# Minibinder variants against acyl-coenzyme A thioesterase 13

The target is acyl-coenzyme A thioesterase 13 from Mesangiospermae.

Target sequence: MEKIKTQLEKHNDDDRKVASAIDGLPLRFYEHFVMAGLRVDLIEPGRIVCTLKVPARLLNNNNSLHGGASASLVDCIGSAAIATMGSTTTGVSLEISLSYLDAAYLDEEIEMESKVLRMGRSIAVVNVELRRKDNGKIIVEGRHTKHLAISSKL

Starting binder sequence: SEEEKRKALIQFGSHLMDAYIAYLKKHSGGEVSENPKSLRITGPMRDPTFDDIIEFALEELAKVDPEAAEEIRKNPKESREELEKIIFEN

Here is the predicted structure of the unmutated complex.
């Protein structure tokens, strides 16, 4: 659990130094771009709740949270919830489903709740909801079906 | 100008987010179903790497500003570091 929290929050401080120390390259710049500022509020087996204050870098041309940022957050936090169950994905997705239900604006806090709905032998299904933290209104609902690495746990 | 460079680099970050979605649609091994409020993509599809998203975004940028795309391609590591600095420090 603590390693997953550290991984989700690692983008908040000196990320350039960490990337340089590992292999001399930026460590997954796109993940850093999306996730910097994210805070883990709750982590338990199969369930993660995070908060992100919507930064300017993630806005679309209408000054609301960009749909691509939402999709990326769903993927990242959904994958983290799968990891809390002790499994590793293969890097292959079998289904991605997103519903863009409302907007979130600059400086609004959004709450992101990821839940594992199913853990099979080779497939995991996860649901992620992004909500306005102040009133609980759902902004985005996402569902991912991901392929699991069966033998990596042995 | 430096301000024009910064505005272009900040807009490139927005293109990265568009590129993520575009990559998923293009590399779907199954079907893509989309309307203004929903997106469903079926696989199998390989999750994009950092380089996949950057390259896809540069291809889109080149369609509207080929000189900017070429300048980013000349020094990709330096350009990535400059983008991070401008986006996260501004």
């Amino acid at each position: 659990m603590e390693k997953i929290k550290t991984q989700l929050e690692k983008h908040n401080d000196d990320d350039r130094k960490v990337a340089s120390a590992i292999d001399g390259l930026p460590l997954r710049f796109y993940e850093h771009f999306v996730m910097a500022g994210l805070r883990v509020d709750l982590i338990e087996p199969g369930r993660i709740v995070c908060t992100l204050k919507v930064p300017a870098r993630l806005l679309n041309n209408n000054n609301s949270l960009h749909g691509g940022a939402s999709a990326s957050l769903v993927d990242c936090i959904g994958s983290a919830a799968i990891a809390t169950m002790g499994s590793t994905t293969t890097g292959v997705s079998l289904e991605i489903s997103l519903s863009y239900l409302d907007a979130a604006y600059l400086d609004e806090e959004i709450e992101m709740e990821s839940k594992v709905l199913r853990m099979g032998r080779s497939i995991a299904v996860v649901n992620v909801e992004l909500r306005r933290k102040d009133n609980g209104k759902i902004i985005v609902e996402g569902r991912h079906t991901k392929h699991l690495a069966i033998s990596s746990k042995l | 100008s430096e301000e024009e460079k910064r505005k272009a680099l900040i807009q490139f970050g927005s293109h990265l987010m568009d590129a993520y979605i575009a990559y998923l649609k293009k590399h779907s091994g199954g079907e893509v179903s989309e309307n203004p409020k929903s997106l469903r993509i079926t696989g199998p599809m390989r999750d994009p790497t950092f380089d996949d998203i950057i390259e896809f975004a540069l291809e889109e940028l080149a369609k509207v500003d080929p000189e900017a795309a070429e300048e980013i391609r000349k020094n990709p590591k330096e350009s990535r570091e400059e983008l991070e600095k401008i986006i996260f420090e501004n």

All structures and outcomes here are computed predictions of the interface, and none has been checked by experiment.

## Helices facing the target's aromatic patch

What does p.Phe88Glu do in helix 4 of the starting binder?

Result: The mutant ranks about level with the start, which remains the template, meaning the best design so far. Phe88 rests against target His32, Phe33 and Ala36, whereas glutamate finds no lasting partner. The ring's contacts therefore seem dispensable.

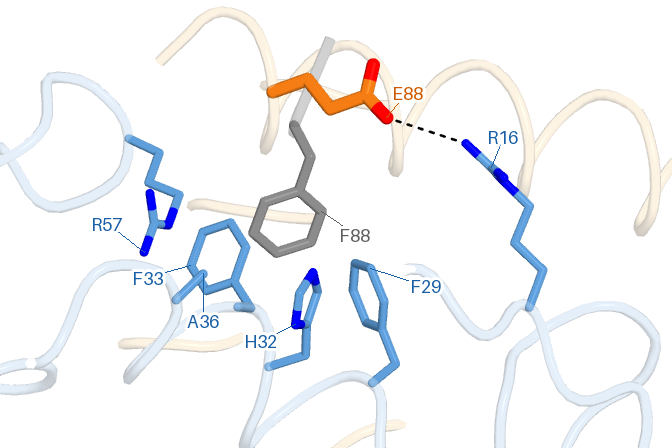
The p.Phe88Glu site, with the old side chain in gray, the new one in orange, and target residues including His32, Phe33 and Ala36 in blue. Each close-up shows one of several predicted models, with close polar atoms joined by dashes; the text goes by what most predictions agree on, which may be fewer bonds.

How does p.Phe50Asp fare in binder helix 2?

Result: Predicted affinity is higher, and this mutant becomes the template. Phe50 lies against target Phe29 and Tyr30. Aspartate touches target Arg28 and Tyr30 and hydrogen bonds to the backbone of Phe29, Tyr30 and Glu31. Backbone amides at the start of a helix suit a carboxylate, and such capping probably outweighs repulsion from target Glu31.

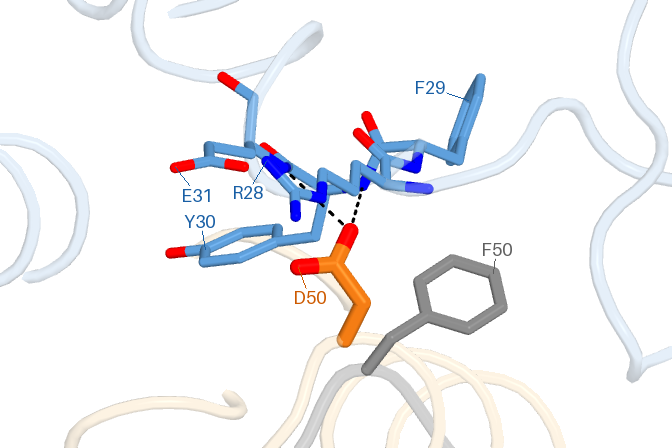
p.Phe50Asp beside target Arg28, Phe29, Tyr30 and Glu31.

What follows from p.Leu16Lys in binder helix 1?

Result: The mutant ranks far lower and is set aside. Leucine sits against target Phe29, Tyr30 and Phe33, while lysine loses Phe33. Placing a charge among these rings likely carries a steep cost in lost hydration.

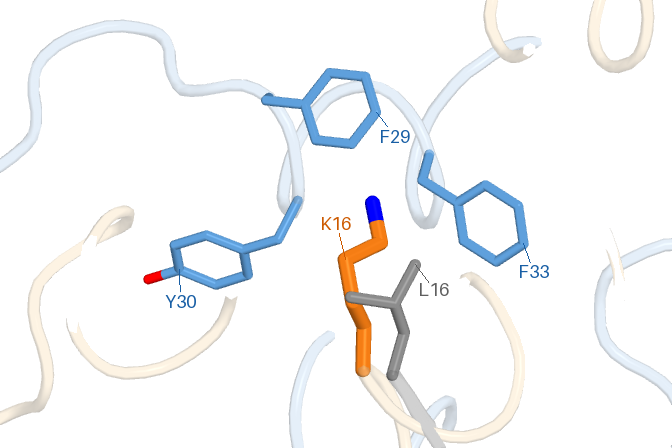
p.Leu16Lys with target Phe29, Tyr30 and Phe33.

What happens with p.Phe88Asp in binder helix 4?

Result: Predicted affinity is essentially unchanged, so the template stays. Here Phe88 contacts target Phe29, His32, Phe33, Ala36 and Arg57, and aspartate holds none of them steadily. As with glutamate, removing a seemingly well-packed ring has little net effect.

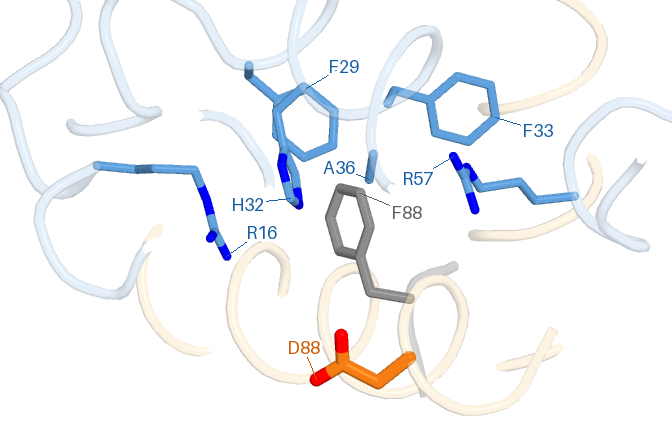
p.Phe88Asp near target Phe29, His32, Phe33, Ala36 and Arg57.

Where does p.Met17Pro, in binder helix 1, rank?

Result: It ranks higher and joins Asp50 in the template. Methionine reaches target Phe33, Leu58 and His66. Proline gives up Leu58 but adds Gly68 and Ala69. Its compact, rigid ring may fit closely against these small target residues while steadying the binder's local backbone.

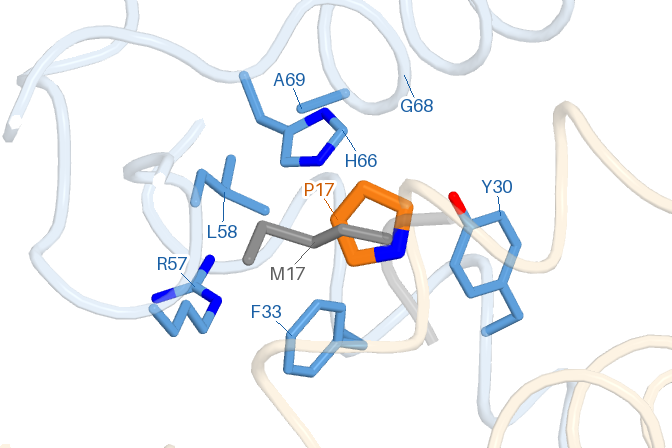
p.Met17Pro among target Phe33, Leu58, His66, Gly68 and Ala69.

## The loop after strand 2, and helix 4

What is the effect of p.Asp47Leu in the binder's loop?

Result: The mutation is computed to be unfavorable and is not kept. Both residues make a backbone hydrogen bond with target Gly91, but aspartate also hydrogen bonds to Ser93 and forms a salt bridge with Lys146. Leucine's packing against target Ser93 and His144 apparently cannot replace those bonds, even though it removes a negative charge near target Asp75.

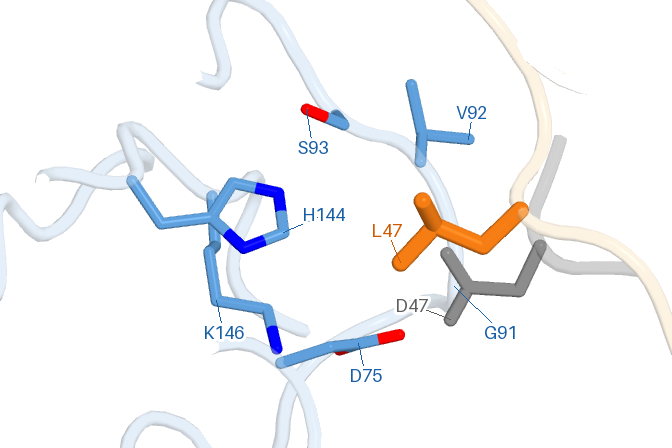
p.Asp47Leu with target Asp75, Gly91, Ser93, His144 and Lys146.

How does p.Arg80Phe in binder helix 4 compare with the template?

Result: The two rank about the same, and Arg80 stays. Arginine touches target Phe29, and phenylalanine extends that contact to Leu25 and Pro26. Meanwhile, binder Ile54 loses target Phe29 and binder Glu84 loses target His32, which may offset the added packing.

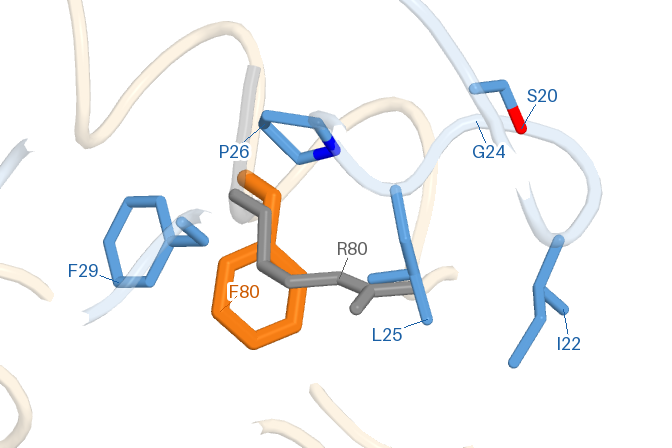
p.Arg80Phe beside target Leu25, Pro26 and Phe29.

What does p.Phe88Asp do now that the template carries Pro17?

Result: This time it is expected to help, and the mutant becomes the template. In this background Phe88 touches only target His32, and aspartate replaces that contact with a hydrogen bond to the same residue. The bond is absent from the earlier Asp88 mutant, which suggests that the mutation's value depends on how the rest of the binder sits.

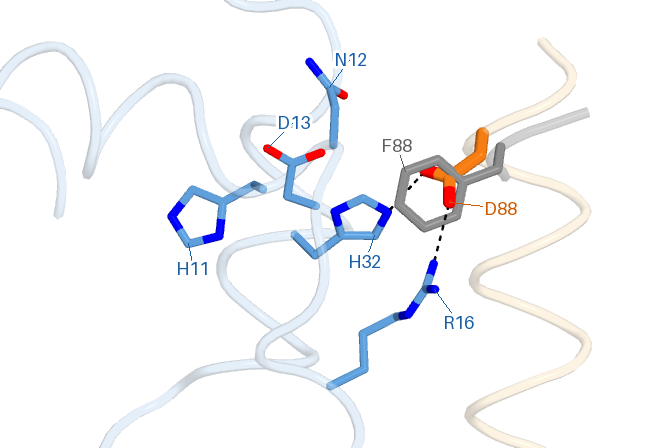
p.Phe88Asp near target His11, Arg16 and His32.

## Helices 1 and 2 and the paired strand

What comes of p.Pro17Val in binder helix 1?

Result: Predicted affinity is much lower, so proline stays. Valine touches the same target residues, Phe33, His66, Gly68 and Ala69, although binder Asp18 stops packing against His66. The contacts do not explain so large a drop, and proline's backbone constraint may be what matters.

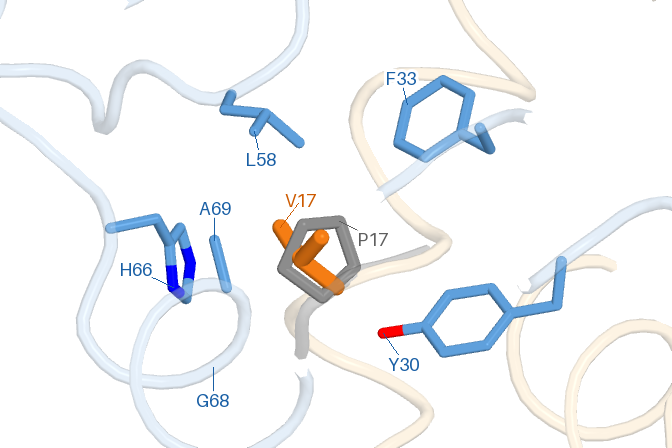
p.Pro17Val among target Phe33, His66, Gly68 and Ala69.

How does the design respond to p.Ile41Arg in binder strand 2?

Result: The mutation is computed to be strongly unfavorable and is dropped. Ile41 pairs with target Ile96 through a backbone hydrogen bond, but the mutant cannot be placed reliably on the target. A long, charged side chain may disturb the strand pairing or the binder's own fold.

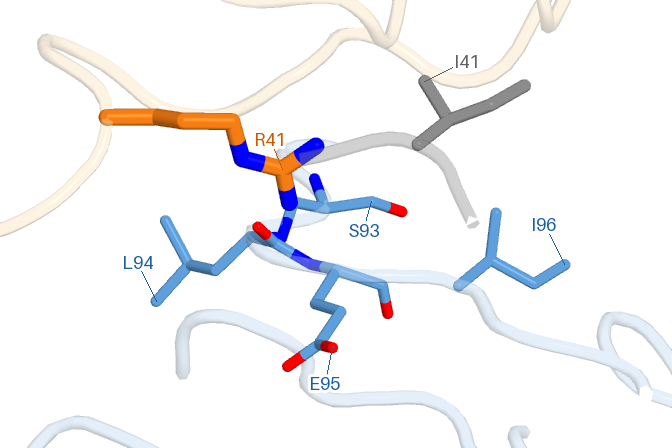
p.Ile41Arg laid onto the template's pose, beside target Leu94, Glu95 and Ile96.

What about p.Asp18Tyr in binder helix 1?

Result: It is computed to be roughly neutral, leaving the template unchanged. Aspartate lies against target His66 and hydrogen bonds to it, whereas tyrosine only grazes it. That bond seems inessential, or else new packing elsewhere, such as binder Ile21 against target Ala71, compensates.

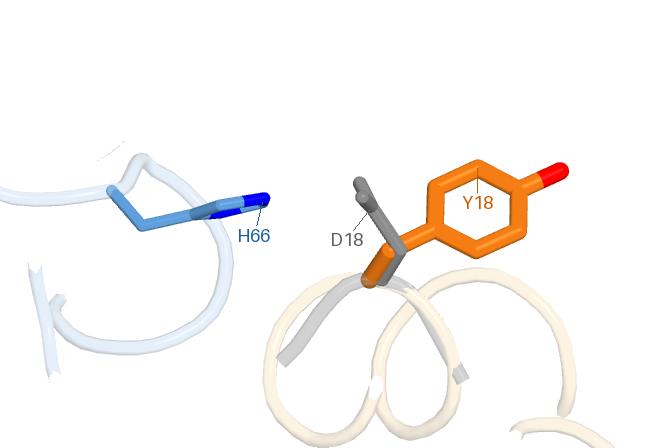
p.Asp18Tyr next to target His66.

Where does p.Ile41His, in binder strand 2, place the design?

Result: The mutant ranks far lower, and isoleucine stays. The template's backbone pairing with target Ile96 gives way to a complex too uncertain to read contacts from. Together with the arginine result, this suggests that the position tolerates polar side chains poorly.

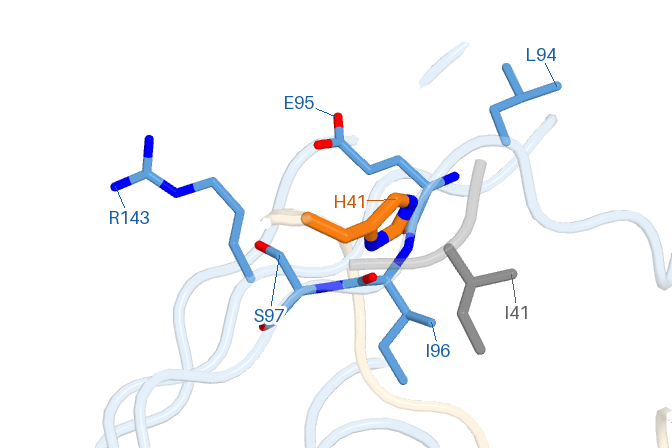
p.Ile41His superimposed on the template's pose, with target Glu95, Ile96 and Ser97.

What does p.Ile53Ser change in binder helix 2?

Result: It is expected to hurt greatly and is not carried forward. Both residues touch target Tyr30, but small, polar serine offers the ring much less nonpolar surface. Binder Pro17, Leu39 and Arg40 also lose contact with target Gly68, Tyr100 and Ser97, respectively, hinting that Ile53 supports the wider fit.

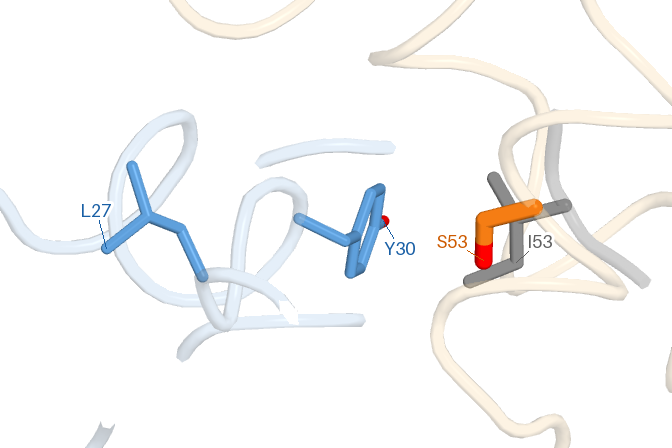
p.Ile53Ser beside target Leu27 and Tyr30.

How does p.Pro17Leu fare in binder helix 1?

Result: Predicted affinity is far lower, and the template keeps proline. Leucine retains proline's partners and adds target Tyr30 and Leu58, yet binder Asp18, Leu39 and Arg40 lose packing contacts. Since methionine, valine and leucine all trail proline, its shape or rigidity probably counts for more than added hydrophobic contact.

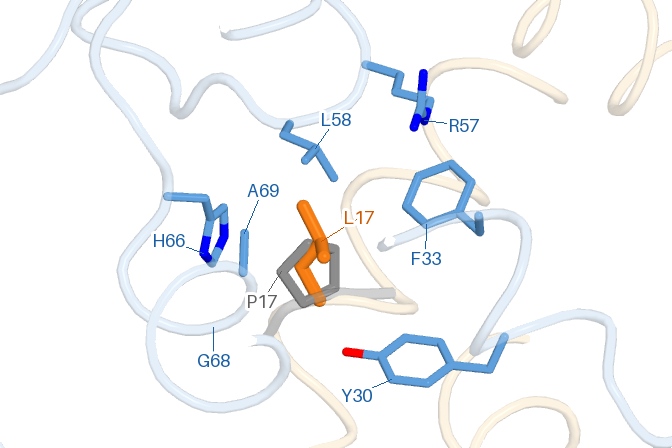
p.Pro17Leu among target Tyr30, Phe33, Leu58 and His66.

What happens when binder helix 1 takes p.Leu16Arg?

Result: The mutation is computed to be highly unfavorable, so leucine remains. Leucine nestles against target Phe29, Tyr30 and Phe33, while arginine makes no persistent contact with the target. As with lysine, a charged side chain appears ill suited to this aromatic surface.

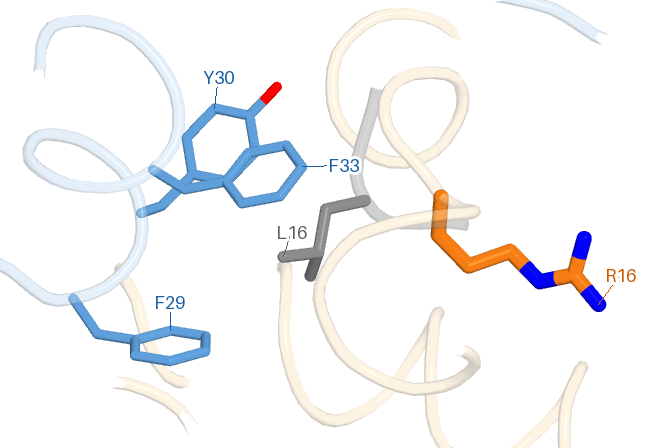
p.Leu16Arg with target Phe29, Tyr30 and Phe33.

## Strand 2 and its adjoining loop

What is the outcome of p.Ile41Phe in the binder's strand?

Result: The mutant ranks lower and is not kept, though the drop is smaller than with arginine or histidine. Phenylalanine preserves the backbone hydrogen bond to target Ile96 and adds packing against it. A nonpolar side chain seems to sustain the pairing, while isoleucine's smaller, beta-branched shape may suit the strand better.

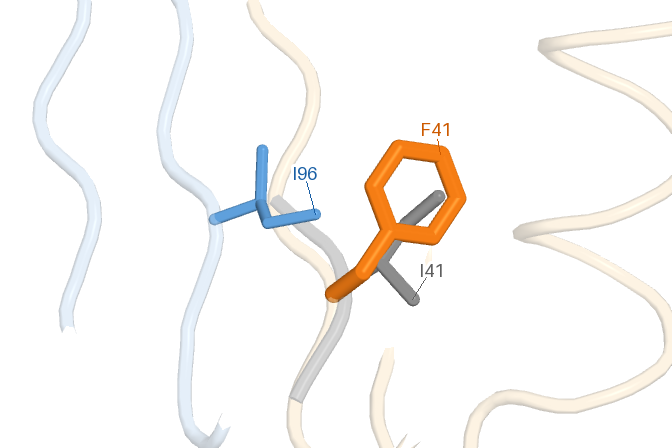
p.Ile41Phe next to target Ile96.

How does p.Met45Leu in the binder's loop compare?

Result: Predicted affinity is about the same, and the template stands. Leucine keeps the backbone hydrogen bond with target Ser93 but loses methionine's packing against Ser93 and Glu95. The backbone may matter most here, although a new salt bridge between binder Asp50 and target Arg28 could mask a loss.

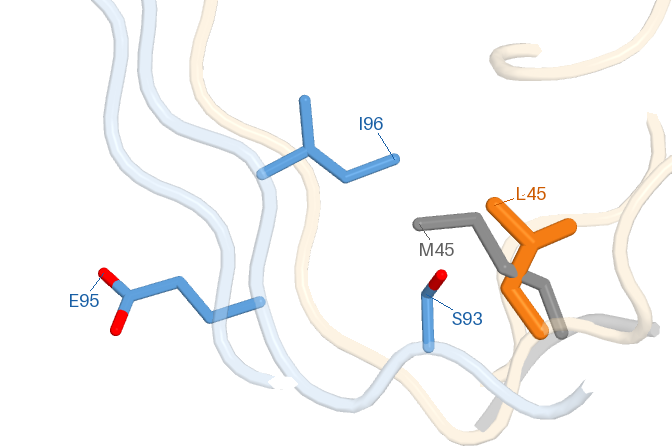
p.Met45Leu beside target Ser93, Glu95 and Ile96.

## The whole interface

The best design of the series is p.Met17Pro/p.Phe50Asp/p.Phe88Asp. It ranks far higher than the start, and its interface is predicted with confidence.

Final binder sequence: SEEEKRKALIQFGSHLPDAYIAYLKKHSGGEVSENPKSLRITGPMRDPTDDDIIEFALEELAKVDPEAAEEIRKNPKESREELEKIIDEN

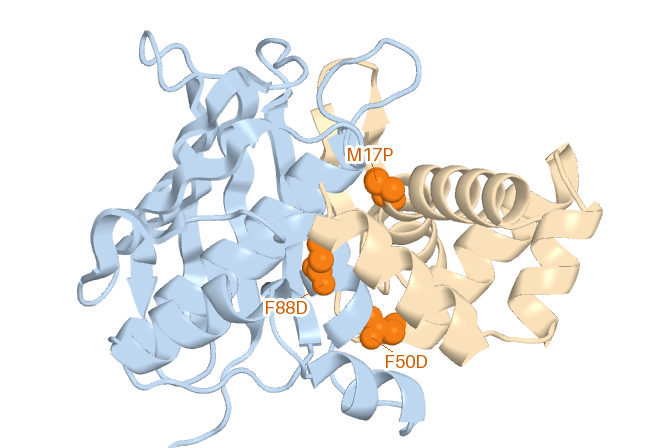
The final complex, with the target in pale blue, the binder in pale orange, and the side chains of p.Met17Pro/p.Phe50Asp/p.Phe88Asp as orange spheres.

What does this target want from a binder?

At the aromatic patch of target Phe29, Tyr30 and Phe33, the predictions favor nonpolar side chains, supplied by binder Leu16 and Ile53. Beside them, proline is the preferred residue of those tried at binder position 17, against target Gly68 and Ala69.

Along the target's exposed strand, the models pair binder Lys37, Leu39, Ile41, Gly43 and Met45 with the backbone from Tyr100 to Ser93. Side chains still matter in this stretch: position 41 favors isoleucine, whereas position 45 accepts methionine or leucine.

The predictions favor aspartate where it has a specific partner. Binder Asp47 meets target Ser93 and Lys146, and binder Asp50 meets the backbone of target Arg28 to Tyr30. Binder Asp88 meets target His32, a benefit seen only with Pro17 present. The substitutions tried at binder positions 18 and 80 make little difference.

The predictions argue against positive charge at binder position 16, replacing Pro17 with valine or leucine, polar or bulky residues at 41, leucine at 47 and serine at 53. Touching more of the target does not by itself raise predicted affinity.